The starting design is an antibody Fv modelled against a beta-lactamase-inhibitor-like PepSY-like domain-containing protein from Brumimicrobium. Its heavy chain lies mostly across target loops, and its light chain mostly against helices.

Starting design: VH: EVQLLESGGGLVQPGGSLRLSCAASGFTVSDYAMSWVRQAPGKGLEWVSAISSAGGNTYYADSVKGRFTISRDNSKNTLYLQMNSLRAEDTAVYYCAKFGTYHDGMDFWGQGTLVTVSS VL: DIQMTQSPSSLSASVGDRVTITCRASQSIIYDLNWYQQKPGKAPKLLIYAASILQSGVPSRFSGSGSGTDFTLTISSLQPEDFATYYCQQVDTTPFTFGQGTKVEIK

Target: MKQITTCALLLFTFFISIQLNAQSPPVDQLVKEFLGDQKYQSSLSDNPGLIEYLKIKSTEGYKIDTVAIEKFNQLPILPQTLYMKNEITPSEFAAAAKTDDFNFLQYSFPAIEEGVFRLDASDNTIIVIQSNEYINKQVRNR

Structure prediction before any mutation:
């Protein structure tokens, strides 16, 4: 009779669930969520270049990084008004922005909002918001 | 109801100065990126300046760089354009405009104020 | 600076006509293009951003297409209220330059 501890089975099942749930959505899914189903589907045939542009913007439009506390303290705080329309607290936004499934397109700030900002003081995390010029250079280089 | 109301235009001699005001109501001006756009009589639109919502980024057209300064006063919910060393080619209707929250289109505009620079 | 050239400078059309206005950028701006409508004596109104995305409240007869350097605004069935001047604007790089405008006149 094979004796498998209930804890080992639960941990194995939990680990599998975490792996499946932790997988980031395809970049296509982020674009689909932004455009809505109808506009996304019509764009696949009528304007595939827009889909590719939005994929690049969703990944290259921002950067999450950490810096030394001295540099962190010299940076501005990301204006809360840029994301409050989505009814999200500063700590919830910081947590969301650190995840692989963060949909930057839902927060596609005007290009002139570009800069380097404090995101999370607990671990010195910063967010870089990229300009249209930067994003378009990434599009041209592909 | 969202409104933008420009004021401060008028007649000024070359080399003079004016400060334009853009009073906002129905929204908080510091929540949005803002821009000035001008239109000479009978001519097209010319982008002049923009300021980020946090105010850390300011941008200018080459034709006004060094002479014009965009700013805002949050206590008065008002955007400003300080115009120095005015020239005849600065004669235009000046509009203030609000960027969209999540796009680069200017989705709301004031009605404009006329600046006339002539000797 | 990125130059934006519109064509034609003016056109006349009848109610119900399909109208096409083009805008060419001096270098690639990918999709960073806006279209505005301006009626005489009025401030501009945003029609389209990101080359093809319709601003809220804009009638579906307006559409935008193109990418890179060549862009098109189309009015599928011209209405009397569409008598106006239309401007494109690039928002790739400051200064955010406008085209010179296209005046649409109703025959």
């Amino acid at each position: 009779m094979k004796q498998i501890t209930t804890c080992a089975l639960l941990l194995f099942t939990f680990f599998i669930s975490i792996q499946l749930n932790a997988q980031s959505p395809p970049v296509d899914q982020l674009v689909k969520e932004f455009l809505g189903d109808q506009k996304y589907q019509s764009s696949l045939s009528d304007n595939p270049g827009l889909i590719e542009y939005l994929k690049i913007k969703s990944t290259e439009g921002y950067k999450i990084d950490t810096v030394a506390i001295e540099k962190f303290n010299q940076l501005p705080i990301l204006p809360q008004t840029l994301y409050m329309k989505n009814e999200i607290t500063p700590s919830e936004f910081a947590a969301a922005a650190k995840t692989d499934d963060f949909n930057f397109l839902q927060y596609s700030f005007p290009a002139i909002e570009e800069g380097v900002f404090r995101l999370d003081a607990s671990d010195n995390t910063i967010i870089v918001i990229q300009s249209n010029e930067y994003i378009n250079k990434q599009v041209r280089n592909r | 109801e969202v409104q933008l109301l420009e004021s401060g235009g008028g007649l000024v001699q070359p080399g003079g100065s004016l400060r334009l005001s853009c009073a906002a109501s129905g929204f908080t001006v510091s929540d949005y990126a803002m821009s000035w756009v001008r239109q000479a009589p009978g001519k097209g639109l010319e982008w002049v300046s923009a300021i980020s919502s946090a105010g850390g980024n300011t941008y200018y057209a080459d034709s006004v760089k060094g002479r014009f300064t965009i700013s805002r006063d949050n206590s008065k919910n008002t955007l400003y354009l300080q115009m120095n060393s005015l020239r005849a080619e600065d004669t235009a209707v000046y509009y203030c405009a609000k960027f969209g929250t999540y796009h680069d289109g200017m989705d709301f505009w004031g009605q404009g104020t006329l600046v006339t620079v002539s000797s | 600076d990125i130059q934006m050239t519109q064509s034609p400078s003016s056109l006349s059309a009848s109610v119900g006509d399909r109208v096409t206005i083009t805008c060419r950028a001096s270098q690639s701006i990918i999709y960073d293009l806006n279209w505005y409508q301006q009626k005489p004596g009025k401030a501009p109104k945003l029609l389209i951003y990101a080359a093809s995305i319709l601003q809220s409240g804009v009638p579906s007869r307006f559409s935008g297409s193109g990418s890179g350097t060549d862009f098109t605004l189309t009015i599928s069935s011209l209405q009397p209220e569409d008598f106006a001047t239309y401007y494109c604007q690039q928002v790739d790089t400051t200064p955010f330059t406008f085209g010179q405008g296209t005046k649409v006149e109703i025959k």

The heavy chain surrounds target Ile112, while the light chain meets target Tyr53, Asn132 and Asn136. Antibody residues are labelled heavy or light and numbered sequentially along each chain; unlabelled residues are the target's. Every structure and outcome here comes from computational prediction, not measurement. Each step modifies the baseline, the best design so far.

## Step 1

Heavy Tyr59→Phe is paired with light Tyr31→Thr. The heavy tyrosine touches Ile112 and hydrogen-bonds to Glu114. The light one lies against Gly49, Leu50 and Tyr53, bonding to Asn47 and nearby backbone. Is the variant at least as good as the baseline?

Prediction: No, it falls short. Phenylalanine keeps only Ile112, threonine makes no stable contact, and the pose shifts. Losing either the heavy hydroxyl or the light ring could be responsible.

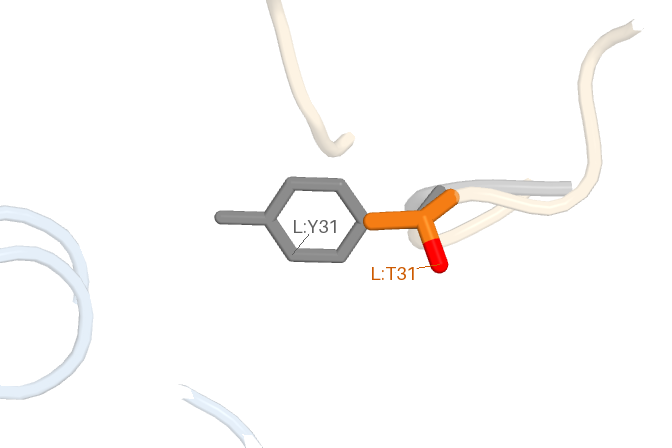
Light Tyr31→Thr, with the old binder overlaid on the new pose: old side chain gray, new orange, and no target residue (otherwise blue) near enough to draw. Here and below, any dashes link polar atoms that lie close in one sampled model; the text follows the consensus of the predictions, so the two can differ.

## Step 2

Heavy Ser53 hydrogen-bonds to Glu113 through side chain and backbone. Light Asp32 bonds to Tyr53 and Asn136 and touches Asn132. What are heavy Ser53→Gln and light Asp32→Ile likely to do to binding?

Prediction: Likely diminish it. Glutamine reaches Pro79 and bonds to Thr81 but drops the side-chain bond to Glu113. Isoleucine rests against Tyr53 and Asn132 without bonding. The new contacts apparently cannot repay the lost polar ones.

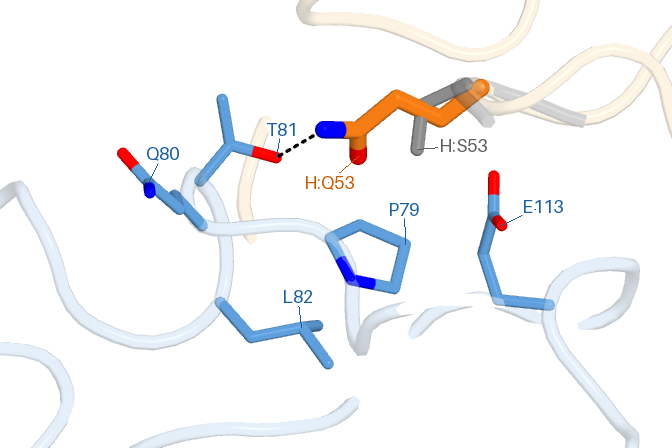
Heavy Ser53→Gln with target Pro79, Thr81 and Glu113.

## Step 3

Heavy Asn57 hydrogen-bonds to the backbone of Ile112 and Glu114, and light Asp32 to Tyr53 and Asn136. Do heavy Asn57→Ser and light Asp32→Gly amount to a gain, a loss or no change in binding?

Prediction: Loss. Serine only grazes Glu114, glycine has no lasting contact, and heavy Asp104 loses its bond to Asn132. Both replacements are probably too short to reach the former partners.

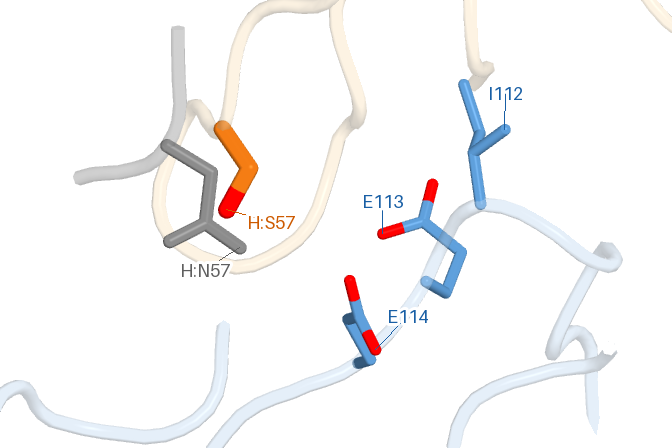
Heavy Asn57→Ser with target Ile112, Glu113 and Glu114.

## Step 4

Heavy Ser52 brushes Ile112 and Glu113, while heavy Tyr59 engages Ile112 and Glu114. With heavy Ser52→Thr and heavy Tyr59→Asp, is binding better, worse or the same?

Prediction: Worse. Threonine meets Ile112, but aspartate disengages and heavy Asn57 loses its bonds to the target backbone. Replacing a ring with a short acid near Glu114 may unsettle this patch.

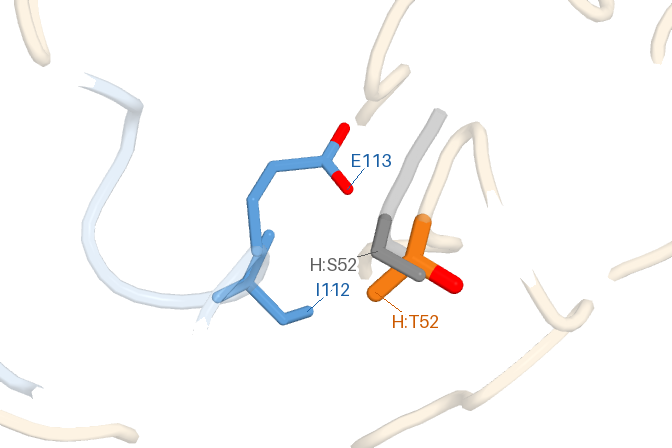
Heavy Ser52→Thr with target Ile112 and Glu113.

## Step 5

Heavy Ser52 sits at the edge of Ile112 and Glu113, and light Ile29 scarcely reaches Asn136. Were the binder to carry heavy Ser52→Asp and light Ile29→Ala, how would it fare?

Prediction: Likely worse than the baseline. Alanine stays peripheral. Aspartate touches Ile112 but puts negative charge beside Glu113, and heavy Asn57 and heavy Tyr59 lose their hydrogen bonds to that loop. Repulsion is a plausible cause.

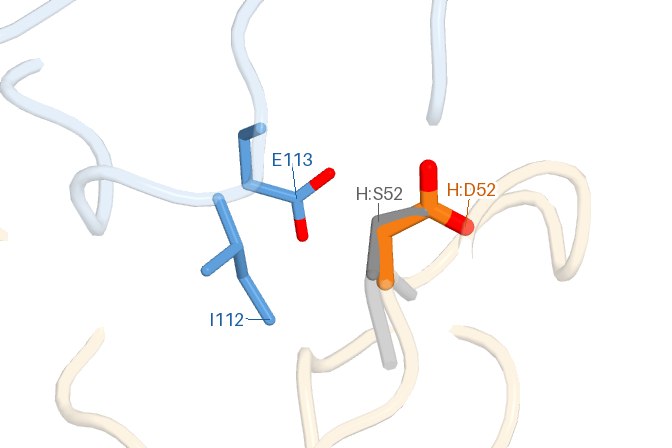
Heavy Ser52→Asp with target Ile112 and Glu113.

## Step 6

Heavy Ala33→Val enlarges a residue against Ile112, and light Ile30→Phe enlarges one against Tyr53, Asn136 and Val139. Does the variant at least match the baseline?

Prediction: No, it ranks lower. Both keep their partners, and valine adds Glu113. However, heavy Asn57 and heavy Phe99 lose their hold on Ile112, suggesting that extra bulk displaces neighbours.

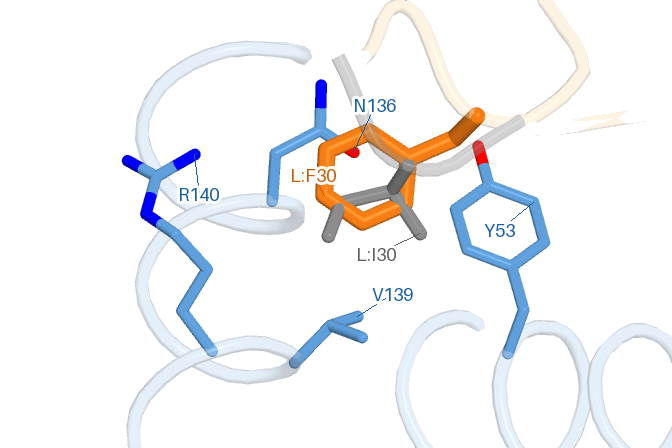
Light Ile30→Phe with target Tyr53, Asn136 and Val139.

## Step 7

Heavy Asp31 rests against Thr81, and heavy Thr101 against Lys85. How are heavy Asp31→Lys and heavy Thr101→Glu likely to affect binding?

Prediction: They likely enhance it, and both enter the baseline. Lysine skims Thr81, Met84 and Lys85, glutamate stays against Lys85, and the heavy Ser30 backbone gains a bond to Thr81. Glutamate may complement the charge of Lys85, though no salt bridge is evident and neither mutation is tested alone.

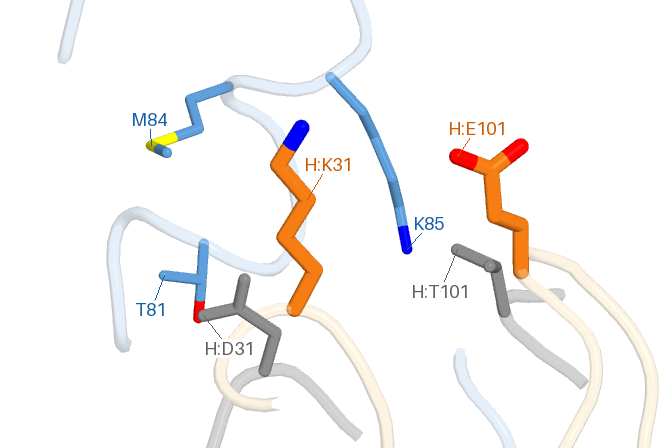
Heavy Thr101→Glu and heavy Asp31→Lys with target Thr81, Met84 and Lys85.

## Step 8

Heavy Asn57 bonds to the Ile112 and Glu114 backbone, while light Thr93 grazes Glu133. Should the pair heavy Asn57→His and light Thr93→Tyr be labelled gain, loss or neutral?

Prediction: A large loss. Histidine keeps only the Glu114 bond, the new tyrosine finds no stable partner, and heavy Tyr59 stops bonding to Glu114. A histidine ring probably cannot reproduce the amide's geometry.

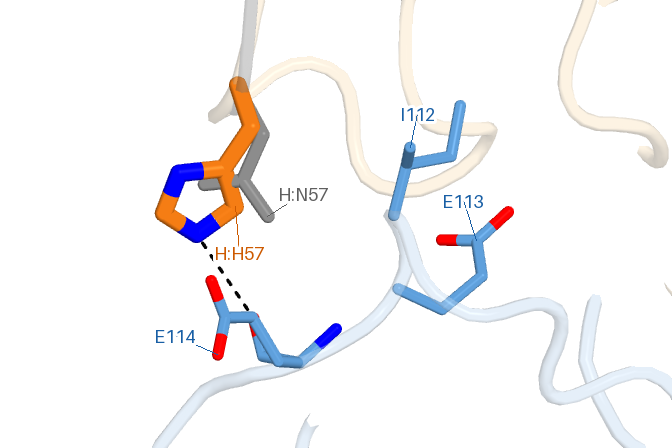
Heavy Asn57→His with target Ile112, Glu113 and Glu114.

## Step 9

Heavy Ile51 hardly meets Ile112, whereas light Tyr31 engages Asn47, Gly49, Leu50 and Tyr53. Do heavy Ile51→Leu and light Tyr31→His leave binding better, worse or the same?

Prediction: Far worse. Leucine remains marginal. Histidine still touches Gly49 and Leu50 but loses Tyr53 and the hydrogen bonds, plausibly because it lacks tyrosine's reach and hydroxyl.

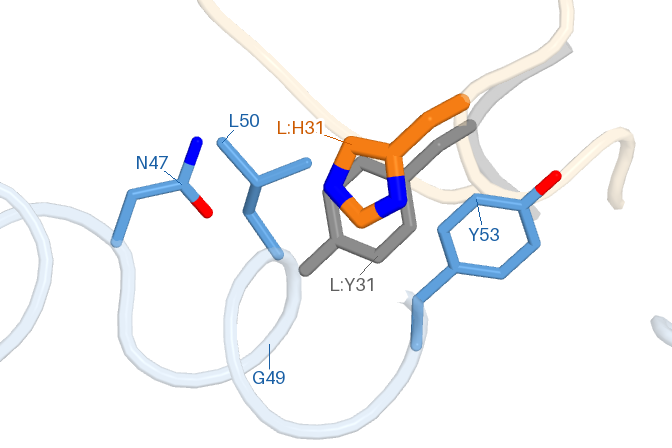
Light Tyr31→His with target Asn47, Gly49, Leu50 and Tyr53.

## Step 10

Heavy Phe99→Leu removes a ring beside Pro110 and Ile112, and light Tyr31→Arg removes one against Gly49, Leu50 and Tyr53. How would this binder fare?

Prediction: Likely far worse than the baseline. Leucine loses steady contact. Arginine keeps the packing and bonds to Tyr53, but gives up the bonds to Asn47 and the Gly49 and Leu50 backbone. Aromatic shape may matter at either site.

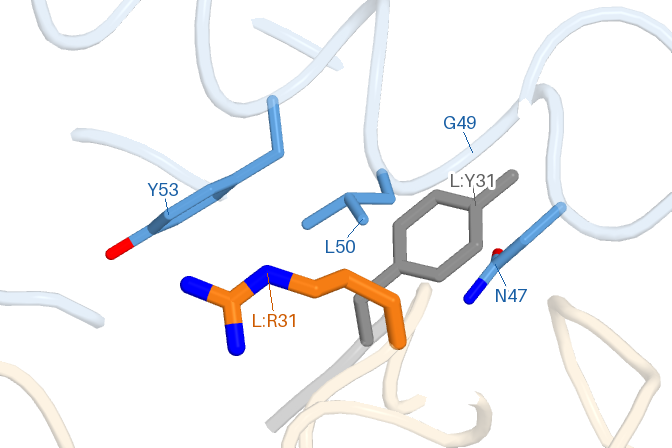
Light Tyr31→Arg with target Asn47, Gly49, Leu50 and Tyr53.

## Step 11

Heavy Ser53 bonds to Glu113, and the light Ser28 backbone to Arg140. With the baseline as the bar, do heavy Ser53→Phe and light Ser28→Val clear it?

Prediction: No, they fall short. Phenylalanine contacts Pro79, Leu82 and Glu113 but keeps only the backbone bond, while valine disengages. As with glutamine in step 2, added packing seems a poor substitute for the heavy serine's hydroxyl.

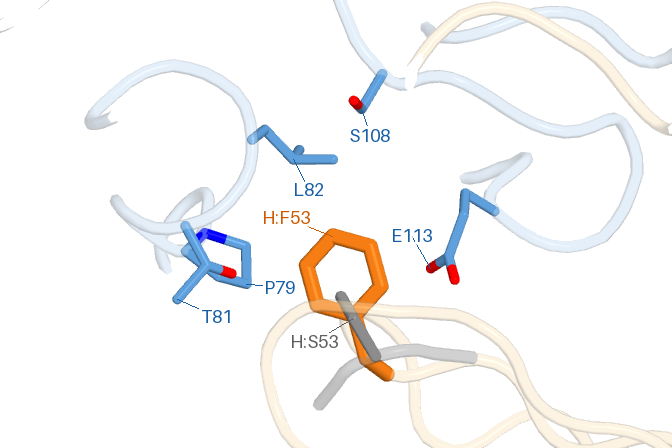
Heavy Ser53→Phe with target Pro79, Leu82 and Glu113.

## Step 12

Heavy Phe99 lies by Pro110 and Ile112. Heavy Tyr102 now touches Gln106 and Tyr107 and bonds to Asn86. What are heavy Phe99→Tyr and heavy Tyr102→Thr likely to do to binding?

Prediction: Likely enhance it, and both are carried forward. The new tyrosine keeps Ile112, threonine keeps Gln106, and heavy Ala50 and heavy Ser52 close in on Ile112. Keeping one ring while shedding the other may seat the heavy chain better, although the mutated residues' own contacts do not explain the gain.

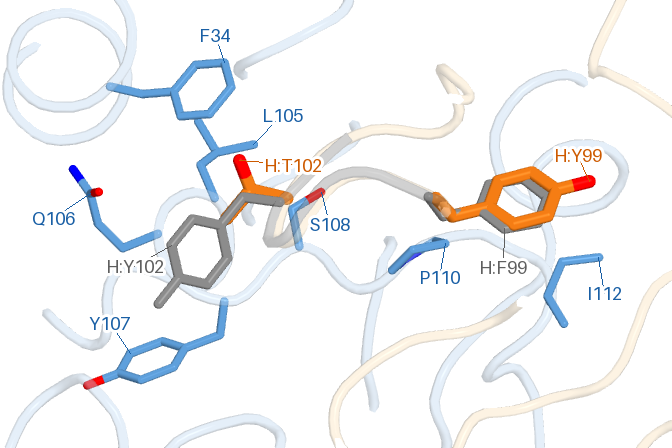
Heavy Tyr102→Thr and heavy Phe99→Tyr with target Gln106, Tyr107, Pro110 and Ile112.

## Step 13

Heavy Gly100 brushes Pro110, and heavy Thr102 touches Gln106. Is heavy Gly100→Leu with heavy Thr102→Ser a gain, a loss or neutral?

Prediction: A large loss. Leucine still only brushes Pro110, serine trades Gln106 for a backbone bond to Ser108, and heavy Ser52 slips off Ile112. These modest changes leave the size unexplained; the loop may need glycine's flexibility.

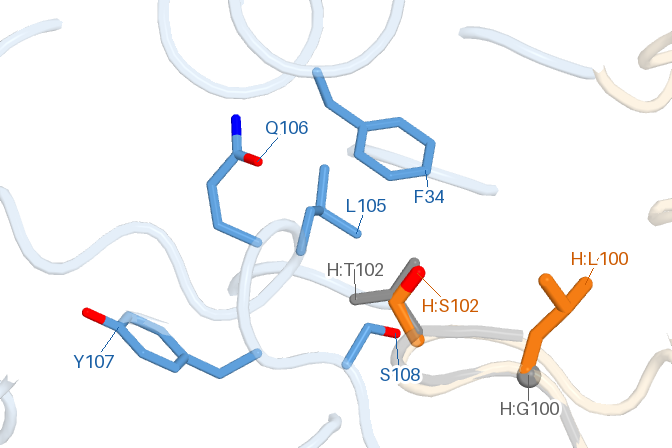
Heavy Thr102→Ser and heavy Gly100→Leu with target Phe34, Gln106 and Ser108.

## Step 14

Heavy Asp104 touches Pro110 and bonds to Asn132 and the Ala111 backbone. Light Ile53 meets Leu35. Is binding better, worse or the same with heavy Asp104→Glu and light Ile53→Met?

Prediction: Far worse. Both keep their partners, glutamate adds packing against Ala111, and heavy Ser52 loses Ile112. The contacts offer little explanation, though longer, more flexible side chains may cost more to hold in place.

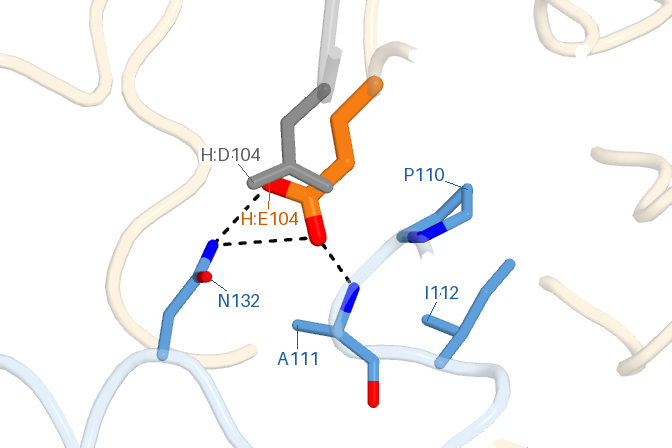
Heavy Asp104→Glu with target Pro110, Ala111 and Asn132.

## Step 15

Light Asp92 bonds to Asn136 and, backbone to backbone, to Glu133, which light Thr93 grazes. How would a binder carrying light Asp92→Asn and light Thr93→Ser fare?

Prediction: Likely better than the baseline, and both are kept. Asparagine bonds to and lies against Asn136, while serine settles against Glu133. Asn136 gains a bond from the light Ser28 backbone and loses one from light Asp32. Removing negative charge near Glu133 may help, as may the smaller serine.

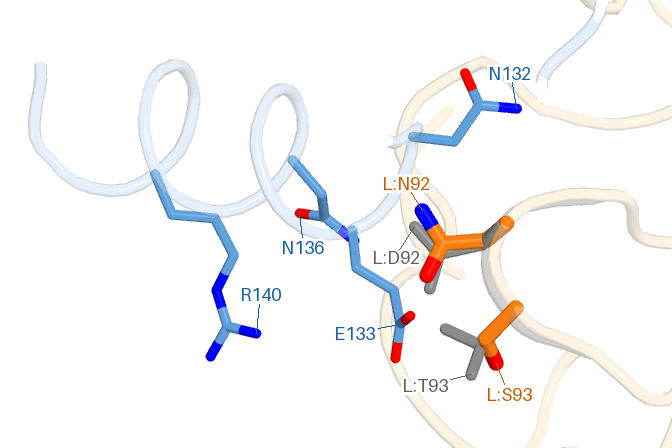
Light Asp92→Asn and light Thr93→Ser with target Asn132, Glu133, Asn136 and Arg140.

## The resulting design

The best design is predicted to bind far better than the start. It carries heavy Asp31→Lys, Phe99→Tyr, Thr101→Glu and Tyr102→Thr, plus light Asp92→Asn and Thr93→Ser.

Final design: VH: EVQLLESGGGLVQPGGSLRLSCAASGFTVSKYAMSWVRQAPGKGLEWVSAISSAGGNTYYADSVKGRFTISRDNSKNTLYLQMNSLRAEDTAVYYCAKYGETHDGMDFWGQGTLVTVSS VL: DIQMTQSPSSLSASVGDRVTITCRASQSIIYDLNWYQQKPGKAPKLLIYAASILQSGVPSRFSGSGSGTDFTLTISSLQPEDFATYYCQQVNSTPFTFGQGTKVEIK

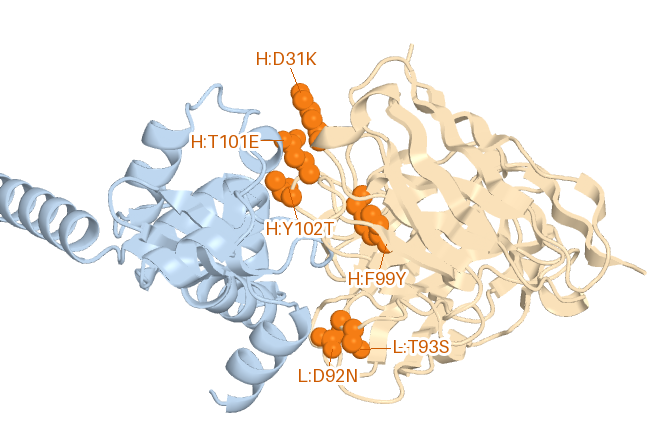
The final complex, with the target pale blue, the binder pale orange and the changed side chains as orange spheres.

## What this target wants

Because mutations come in pairs, preferences at single positions are inferences. Along the target loop from Pro110 to Glu114, the predictions favor small residues at heavy 33 and 52, aromatic rings at heavy 59 and 99, and glycine at heavy 100. They also favor keeping the hydrogen bonds of heavy Ser53, Asn57, Tyr59 and Asp104. Nearby, heavy Lys31 does well with heavy Glu101, which faces target Lys85, and heavy Thr102 does well with heavy Tyr99.

Against the helices, the predictions favor light Tyr31 for its ring and hydroxyl, light Asp32 for its bond to target Tyr53, and neutral polar residues at light 92 and 93. They argue against adding acid near target Glu113 and Glu114, crowding target Ile112, and trading well-placed hydrogen bonds for bulk.